# A nanobody against the ribosomal silencing factor RsfS

The starting design was a 123-residue nanobody that lay across a largely aromatic face of RsfS from Eubacteriales. All structures and binding outcomes described here were computed, and none came from an experiment.

Target sequence: MTANELVKNTVKILDSKKAEELVAIRVKDLTILAEYFIIANGTSNTQVKMLADEVEYQLGEMGIKPHKVEGYQSGNWIVLDYIDVVVHIFLTETREFYSLERLWADGDVLNTETILGEN

Starting nanobody: QVQLVESGGGLAKPGGSLRLSCVATGTISDKYIMGWYRQAPGKDRELVAEISSSGGTLYADSVKGRFTISRDDAKNAVYLQMSDLKSEDTAVYYCNILDAKKTRLEFWLKDYWGQGTRVTVSS

Structure prediction before any mutation:
């Protein structure tokens, strides 16, 4: 599965589970850390954990496992590291405090409406 | 590298009060969130209250108006003042620090946890 296909699948999963403020950003030309960041939030620590669980479950059914998972126990900020694609799931207030996507504001923001319209 | 030590737990009656303390040692960045989580037997760990390095606070709905989180920067400490205690507040309470580095070249996130302090509220 390519990094772009992984992004599209993950965006569809998060949207289907009502993740809020879902954004995908191509950062390949800005950093060596990843090719894509996916950023979303939940309204509670329970929802944040559920969103992470669903992504990990559905991608796992496709044979895709994360290299690393950080922050799961608190559910305040969970990172699912798929190497070329890094998924950030925040409690809404934590996303506002850290303002992660402003650091990559000059990245290529993907059109999630187009992704979700595919099949 | 960061160590957290909780204290102040114990036995209380309904309507009573306790004050939890957590002292942090070690190096943390300039952007962090300190908080209290709790875990009752057979349940998942849940957020109780948090306070950011900028002073913003967040409370679980179940404790609003009864609990107050505060910090003392000079001591690198966070406190939870618990008032009007109820039996459903019975749990092990854990101190947490969320510390993160976010630059274009270095990105990491660390949750640090204390050992827990037990709070029992019984009639």
């Amino acid at each position: 599965m390519t990094a772009n296909e992984l992004v599209k699948n993950t965006v569809k999963i998060l949207d289907s589970k009502k993740a809020e403020e879902l954004v995908a950003i191509r950062v390949k030309d800005l950093t060596i850390l990843a090719e894509y960041f996916i950023i979303a939030n939940g309204t509670s620590n329970t929802q944040v954990k559920m969103l992470a669980d669903e992504v990990e479950y559905q991608l796992g059914e496709m044979g895709i496992k994360p290299h690393k998972v950080e922050g799961y126990q608190s559910g305040n900020w969970i990172v699912l590291d798929y190497i070329d694609v890094v998924v950030h799931i925040f409690l809404t207030e934590t996303r506002e405090f850290y303002s992660l996507e402003r650091l990559w504001a000059d990245g290529d923001v993907l059109n999630t409406e187009t992704i979700l319209g595919e099949n | 590298q960061v160590q957290l030590v909780e204290s102040g737990g114990g036995l209380a009656k309904p309507g009573g009060s306790l004050r939890l303390s957590c002292v942090a040692t070690g190096t943390i960045s300039d952007k962090y969130i300190m908080g209290w989580y709790r875990q009752a037997p057979g349940k998942d760990r849940e957020l109780v209250a948090e306070i950011s390095s900028s002073g913003g606070t967040l409370y679980a709905d179940s404790v609003k108006g009864r609990f107050t989180i505060s910090r003392d920067d000079a001591k690198n400490a966070v406190y939870l003042q618990m008032s009007d205690l109820k039996s459903e507040d019975t749990a092990v309470y854990y101190c947490n620090i969320l510390d993160a580095k976010k630059t274009r070249l270095e990105f990491w996130l660390k949750d640090y946890w204390g050992q827990g302090t037990r709070v029992t509220v019984s009639s």

Numbering runs sequentially along each chain and follows no antibody scheme. From CDR1 and CDR2, the binder's Lys31, Ile33, Ser52 and Leu58 met the target helix bearing Glu93, Thr94, Phe97 and Tyr98. Binder Tyr37, Glu50, Asp111 and Trp113 made hydrogen bonds along the target's Gln73 to Asn76 stretch. In CDR3, Leu98, Ala100, Phe107 and Leu109 surrounded the target's Trp77, while Lys102 and Arg104 reached its Leu100 to Asp106 segment.

Each trial applied one or two swaps to the parent sequence, meaning the best design up to that point, and was compared with it.

## CDR3 beside the target's Trp104 and Asp106

Trial 1, R104G, reduced predicted binding. The binder's arginine had packed against the target's Leu103 and Trp104, formed a salt bridge with Asp106 and hydrogen-bonded to the backbone of Leu103, while its own backbone bonded to Thr31. Glycine has no side chain to offer and makes a loop more flexible. The variant could not be placed reliably on the target, and the swap was dropped.

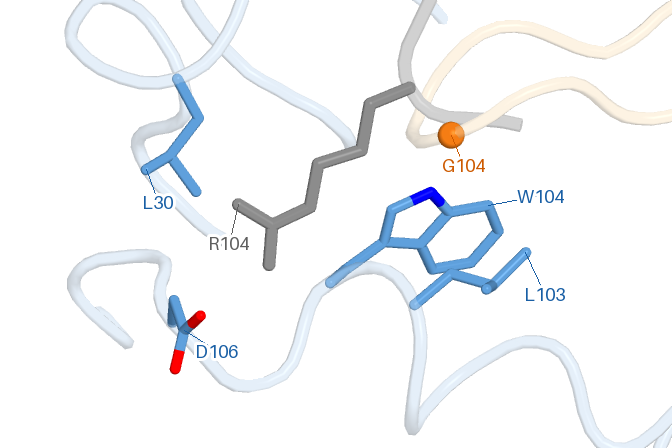
R104G near the target's Leu103, Trp104 and Asp106, with the old side chain in gray, the new residue in orange and target residues in blue. Each close-up shows one of several predicted models, with close polar atoms joined by dashes; a bond that most other predictions lack is treated as absent in the text.

In trial 2, R104L + L109Y brought a large predicted loss. Leucine kept a hydrophobic chain at binder position 104 but no charge, and tyrosine added bulk where Leu109 had rested on the target's Glu70 and Trp77. The binding mode was again uncertain, and either swap could have been responsible. The parent stood.

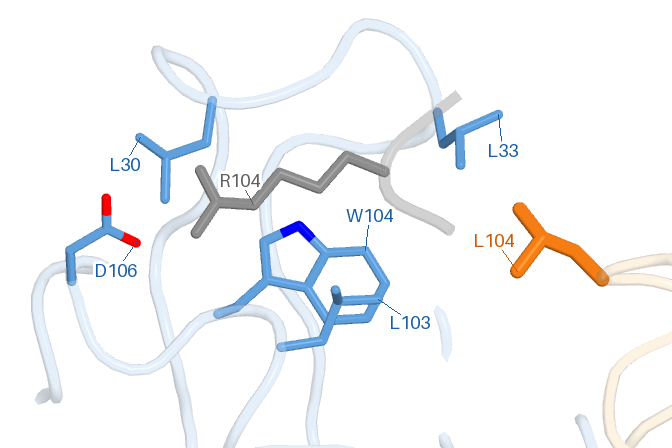
R104L, laid onto the earlier design's pose, near the target's Leu103, Trp104 and Asp106.

## Around the target's Phe97, Tyr98 and Asn76

Trial 3, S52G + K102L, left predicted binding about unchanged. Binder Gly52 only grazed the target's Phe97, against which serine had packed. Lys102 had lain on the target's Tyr98 and Leu100 and hydrogen-bonded to the Tyr98 backbone, whereas leucine lay on Trp77 and Tyr98 without that bond. Binder Lys31 also traded its backbone bond to Tyr98 for packing. Gains and losses may have cancelled, and neither swap was kept.

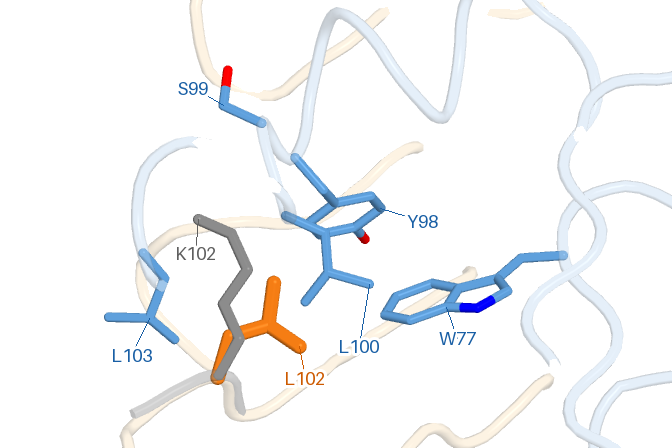
K102L among the target's Trp77, Tyr98, Leu100 and Leu103.

With E50Q in trial 4, predicted binding improved. The binder's glutamine hydrogen-bonded to the target's Asn76 just as glutamate had, and binder Tyr37 lost its own bond to that residue, so the contacts do not account for the gain. One possibility is that a neutral amide costs less to remove from water than a carboxylate with no positive partner on the target. E50Q entered the parent sequence.

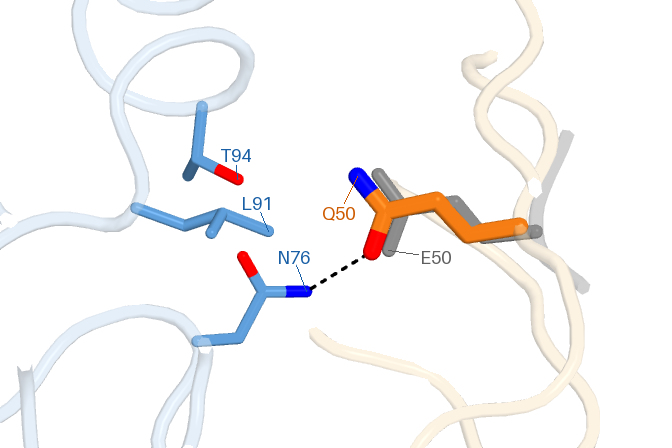
E50Q beside the target's Asn76, Leu91 and Thr94.

## The target's Trp77 and its neighbours

Trial 5, F107Y + L109D, was strongly disfavored by the calculation. Binder Phe107 had covered the target's Trp77, Val79 and His88, and Leu109 had lain against Glu70 and Trp77. The swaps brought a hydroxyl to this mostly nonpolar patch and a negative charge close to Glu70. Either could be costly, but no dependable pose emerged to show how. Both were discarded.

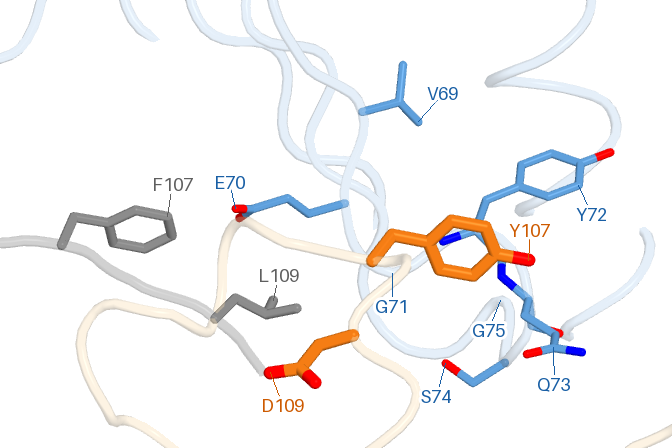
F107Y + L109D, laid onto the earlier design's pose, with the target's Val69 to Gly75 stretch.

Trial 6, A100V + D111E, produced a predicted gain. Binder Val100 packed on the target's Trp77 and Tyr98 as alanine had, and Glu111 kept aspartate's hydrogen bond to the target's Ser74. Valine may have filled the space by the rings more fully, or the longer acid may have reached Ser74 more easily. The trial could not separate these effects, and both swaps were carried forward.

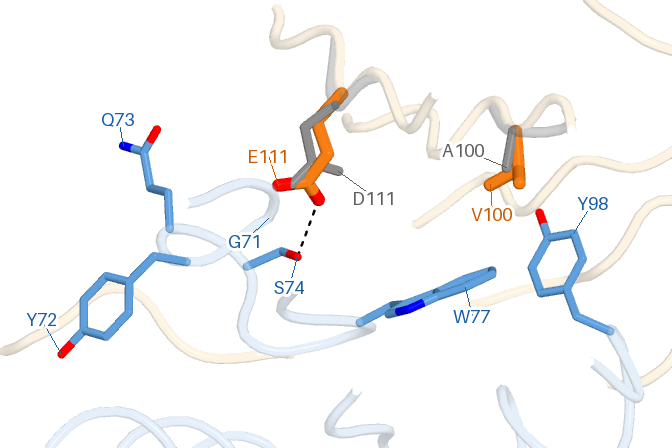
A100V + D111E with the target's Ser74, Trp77 and Tyr98.

Predicted binding fell sharply in trial 7 with I33H + L109S, and the modelled placement became unreliable. Binder Ile33 had sat against the target's Thr94, Phe97 and Tyr98, and Leu109 against Trp77. Both swaps put polar groups where aliphatic chains had covered aromatic rings, a plausible cause of the loss, though the share of each is unknown. The parent was retained.

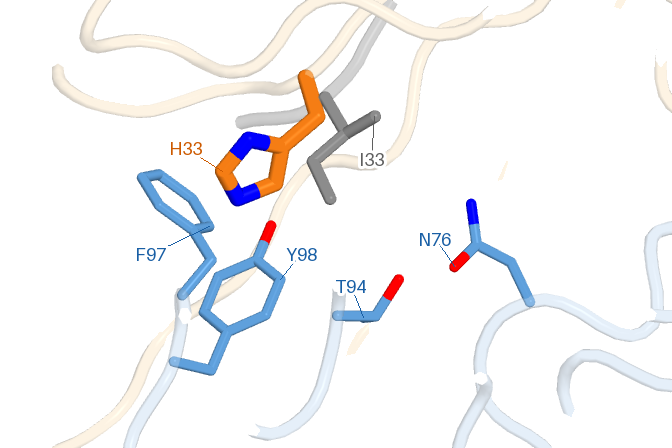
I33H, laid onto the earlier design's pose, near the target's Thr94, Phe97 and Tyr98.

## Along the target's Leu100 to Asp106 segment

Trial 8, K102L + L105T, was predicted to strengthen binding. Binder Lys102 had packed on the target's Tyr98 and bonded to its backbone, while Leu102 settled against the target's Leu100 and Leu103, a natural hydrophobic match. Binder position 105 stayed peripheral, with leucine brushing the target's Leu33 and threonine brushing Thr31 and Leu33. Binder Lys31 stopped packing on Phe97.

Both swaps joined the parent sequence. K102L had also been part of the neutral trial 3, with a different parent, companion swap and set of contacts, so it cannot be credited alone.

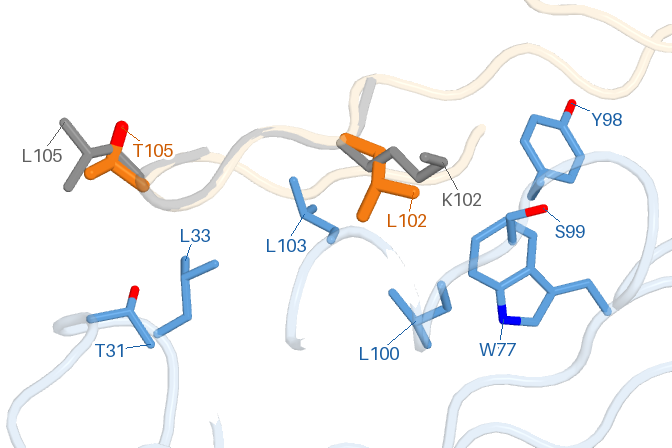
K102L + L105T with the target's Thr31, Leu33, Tyr98, Leu100 and Leu103.

For R104V + F107L, in trial 9, the calculation gave a large loss. Binder Val104 kept only the backbone hydrogen bond to the target's Thr31, giving up Leu103, Trp104 and Asp106. Leu107 still reached the target's Trp77 but no longer Val79 or His88, although binder Leu109 picked up Val79. Both replacements appeared too short to do the work of the originals, and they were set aside.

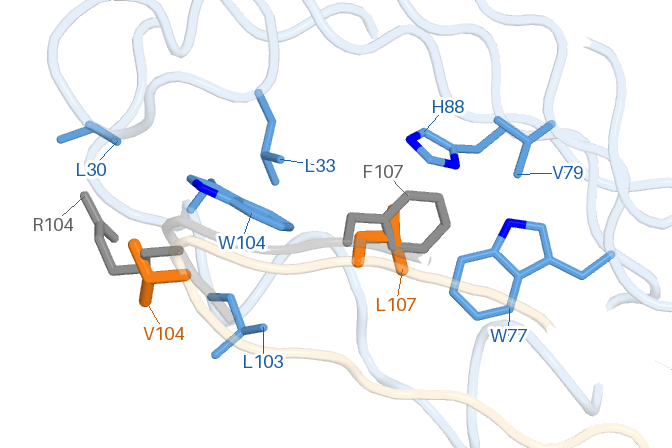
R104V + F107L with the target's Trp77, Val79, His88, Leu103 and Trp104.

Trial 10, V100I + R104E, also greatly reduced predicted binding. Binder Ile100 met the target's Trp77 and Tyr98 just as valine had. Glu104 retained the backbone bond to the target's Thr31 but none of arginine's side-chain contacts, and it put an acid near Asp106. That made the charge reversal the likelier cause, although isoleucine was never tested alone. Neither swap was adopted.

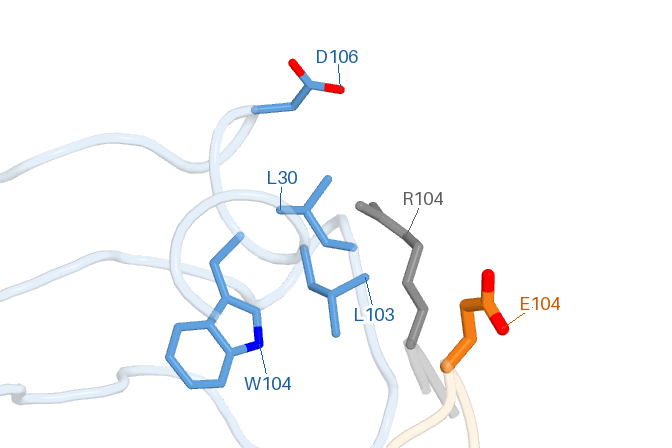
R104E near the target's Leu103, Trp104 and Asp106.

## The aromatic face and its borders

In trial 11, Y32I + L98A was predicted to weaken binding. Binder position 32 only skimmed the target's Phe97 and Tyr98 with either side chain. Binder Leu98 had packed on the target's Asn76 and Trp77, whereas alanine reached neither and merely brushed Tyr98, probably leaving a gap. Elsewhere in the binder, Lys31 gained packing and a hydrogen bond with Phe97, while Tyr37 lost the bond to Asn76 that it had regained in the parent. The pair was dropped.

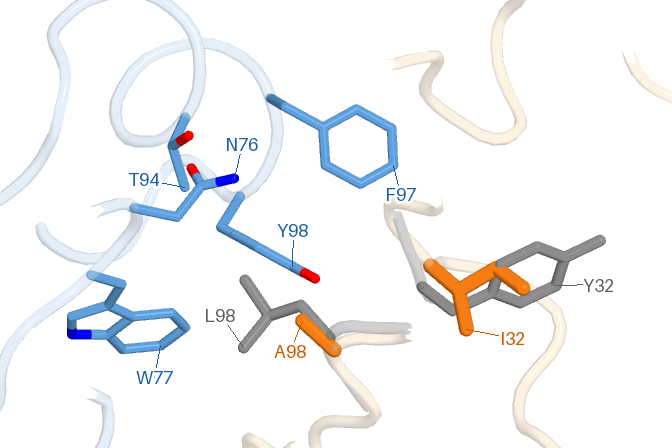
Y32I + L98A with the target's Asn76, Trp77, Phe97 and Tyr98.

Trial 12, S52I + L98W, gave a large predicted loss. Binder Ile52 packed on the target's Phe97 as serine had. Trp98 kept leucine's contacts with the target's Asn76 and Trp77, adding Gly71 and a hydrogen bond to Ser74, and binder Leu109 reached Val79. These extra contacts do not explain the result. The bulky indole may have crowded the site, but the isoleucine cannot be excluded. The parent stayed.

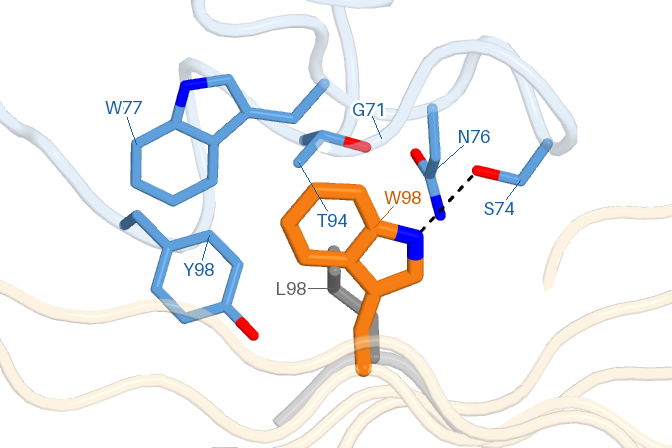
L98W among the target's Gly71, Ser74, Asn76 and Trp77.

S52V + T103M, trial 13, made no real difference to predicted binding and was not kept. Binder Val52 preserved the packing on the target's Phe97. Met103 made only glancing contact with the target's Leu33 and Leu103, which threonine had brushed along with Trp104. Both positions seemed to have some latitude.

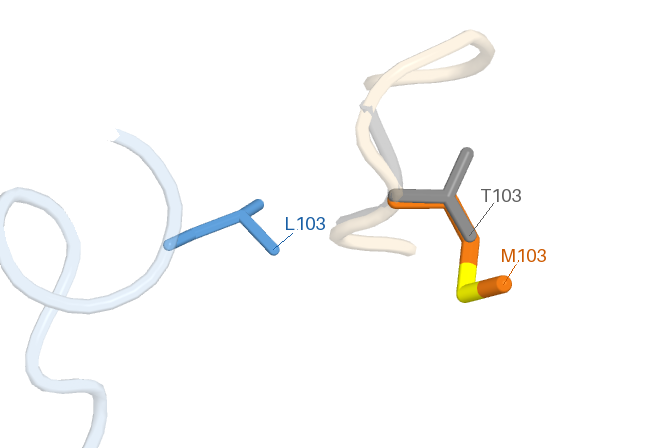
T103M beside the target's Leu103.

Trial 14 applied R104G to the updated parent, and predicted binding was greatly reduced. This time a pose was available, in which the binder's glycine kept the backbone bond to the target's Thr31 but lost Leu103, Trp104 and Asp106. Binder Ser54 gained packing on Phe97, and Tyr37 lost its bond to Asn76. As a single swap, this pointed directly to the value of the arginine, which was retained.

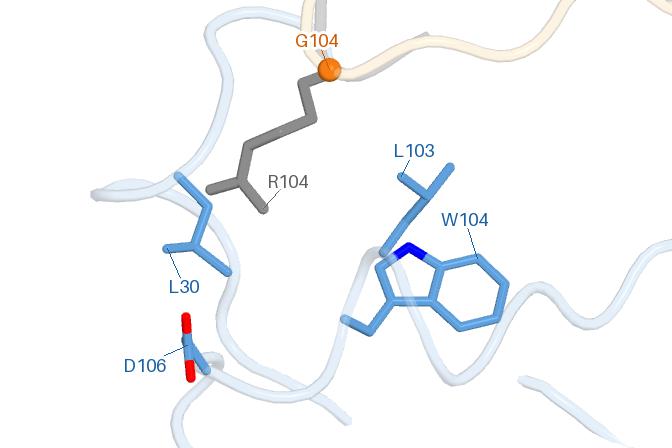
R104G near the target's Leu30, Leu103, Trp104 and Asp106.

Predicted binding was essentially unchanged by Y32W in trial 15. Like tyrosine, the binder's tryptophan made only light contact with the target's Phe97 and Tyr98, so the larger ring apparently found little to cover. Binder Ser54 again picked up Phe97. The swap was not carried forward.

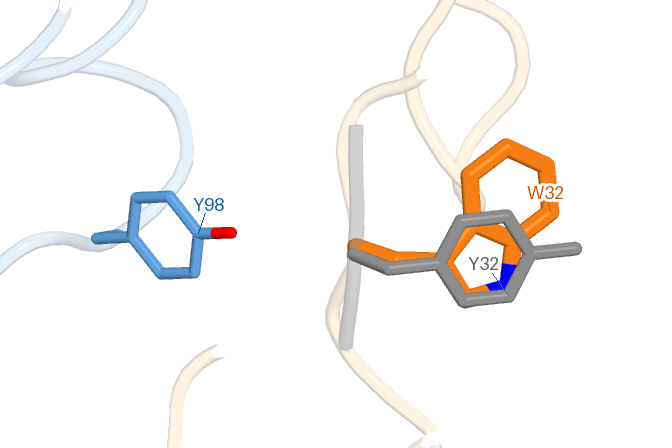
Y32W beside the target's Tyr98.

## The resulting design

The best design overall came from trial 8 and carried E50Q + A100V + K102L + L105T + D111E. Its predicted binding was greatly improved over the start, and its interface was modelled with confidence.

Final nanobody: QVQLVESGGGLAKPGGSLRLSCVATGTISDKYIMGWYRQAPGKDRELVAQISSSGGTLYADSVKGRFTISRDDAKNAVYLQMSDLKSEDTAVYYCNILDVKLTRTEFWLKEYWGQGTRVTVSS

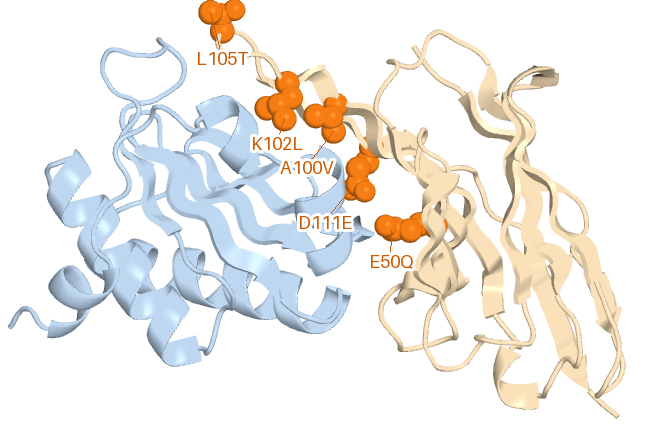
The whole final complex, with the target in pale blue, the binder in pale orange and the side chains that differ from the start as orange spheres.

## What the predictions favor against RsfS

The clearest preference was for arginine at binder position 104, long enough to pack on the target's Leu103 and Trp104 and charged to pair with Asp106. Every variant without it lost predicted binding.

The predictions also favored close-fitting hydrophobic cover for the target's Trp77, Phe97 and Tyr98, supplied by binder Ile33, Leu98, Val100, Phe107 and Leu109, with Leu102 against the target's Leu100 and Leu103. This evidence came from paired swaps and is less certain for any single position. At the polar edge, neutral Gln50 was preferred to glutamate opposite the target's Asn76, and Glu111 maintained the bond to Ser74. Binder positions 32, 52 and 103 accepted some swaps without predicted benefit.

The changes to avoid, on these calculations, were glycine, aliphatic or acidic residues at binder position 104, more polar side chains at 33, 107 or 109, a shorter one at 107, and a much smaller or larger one at 98.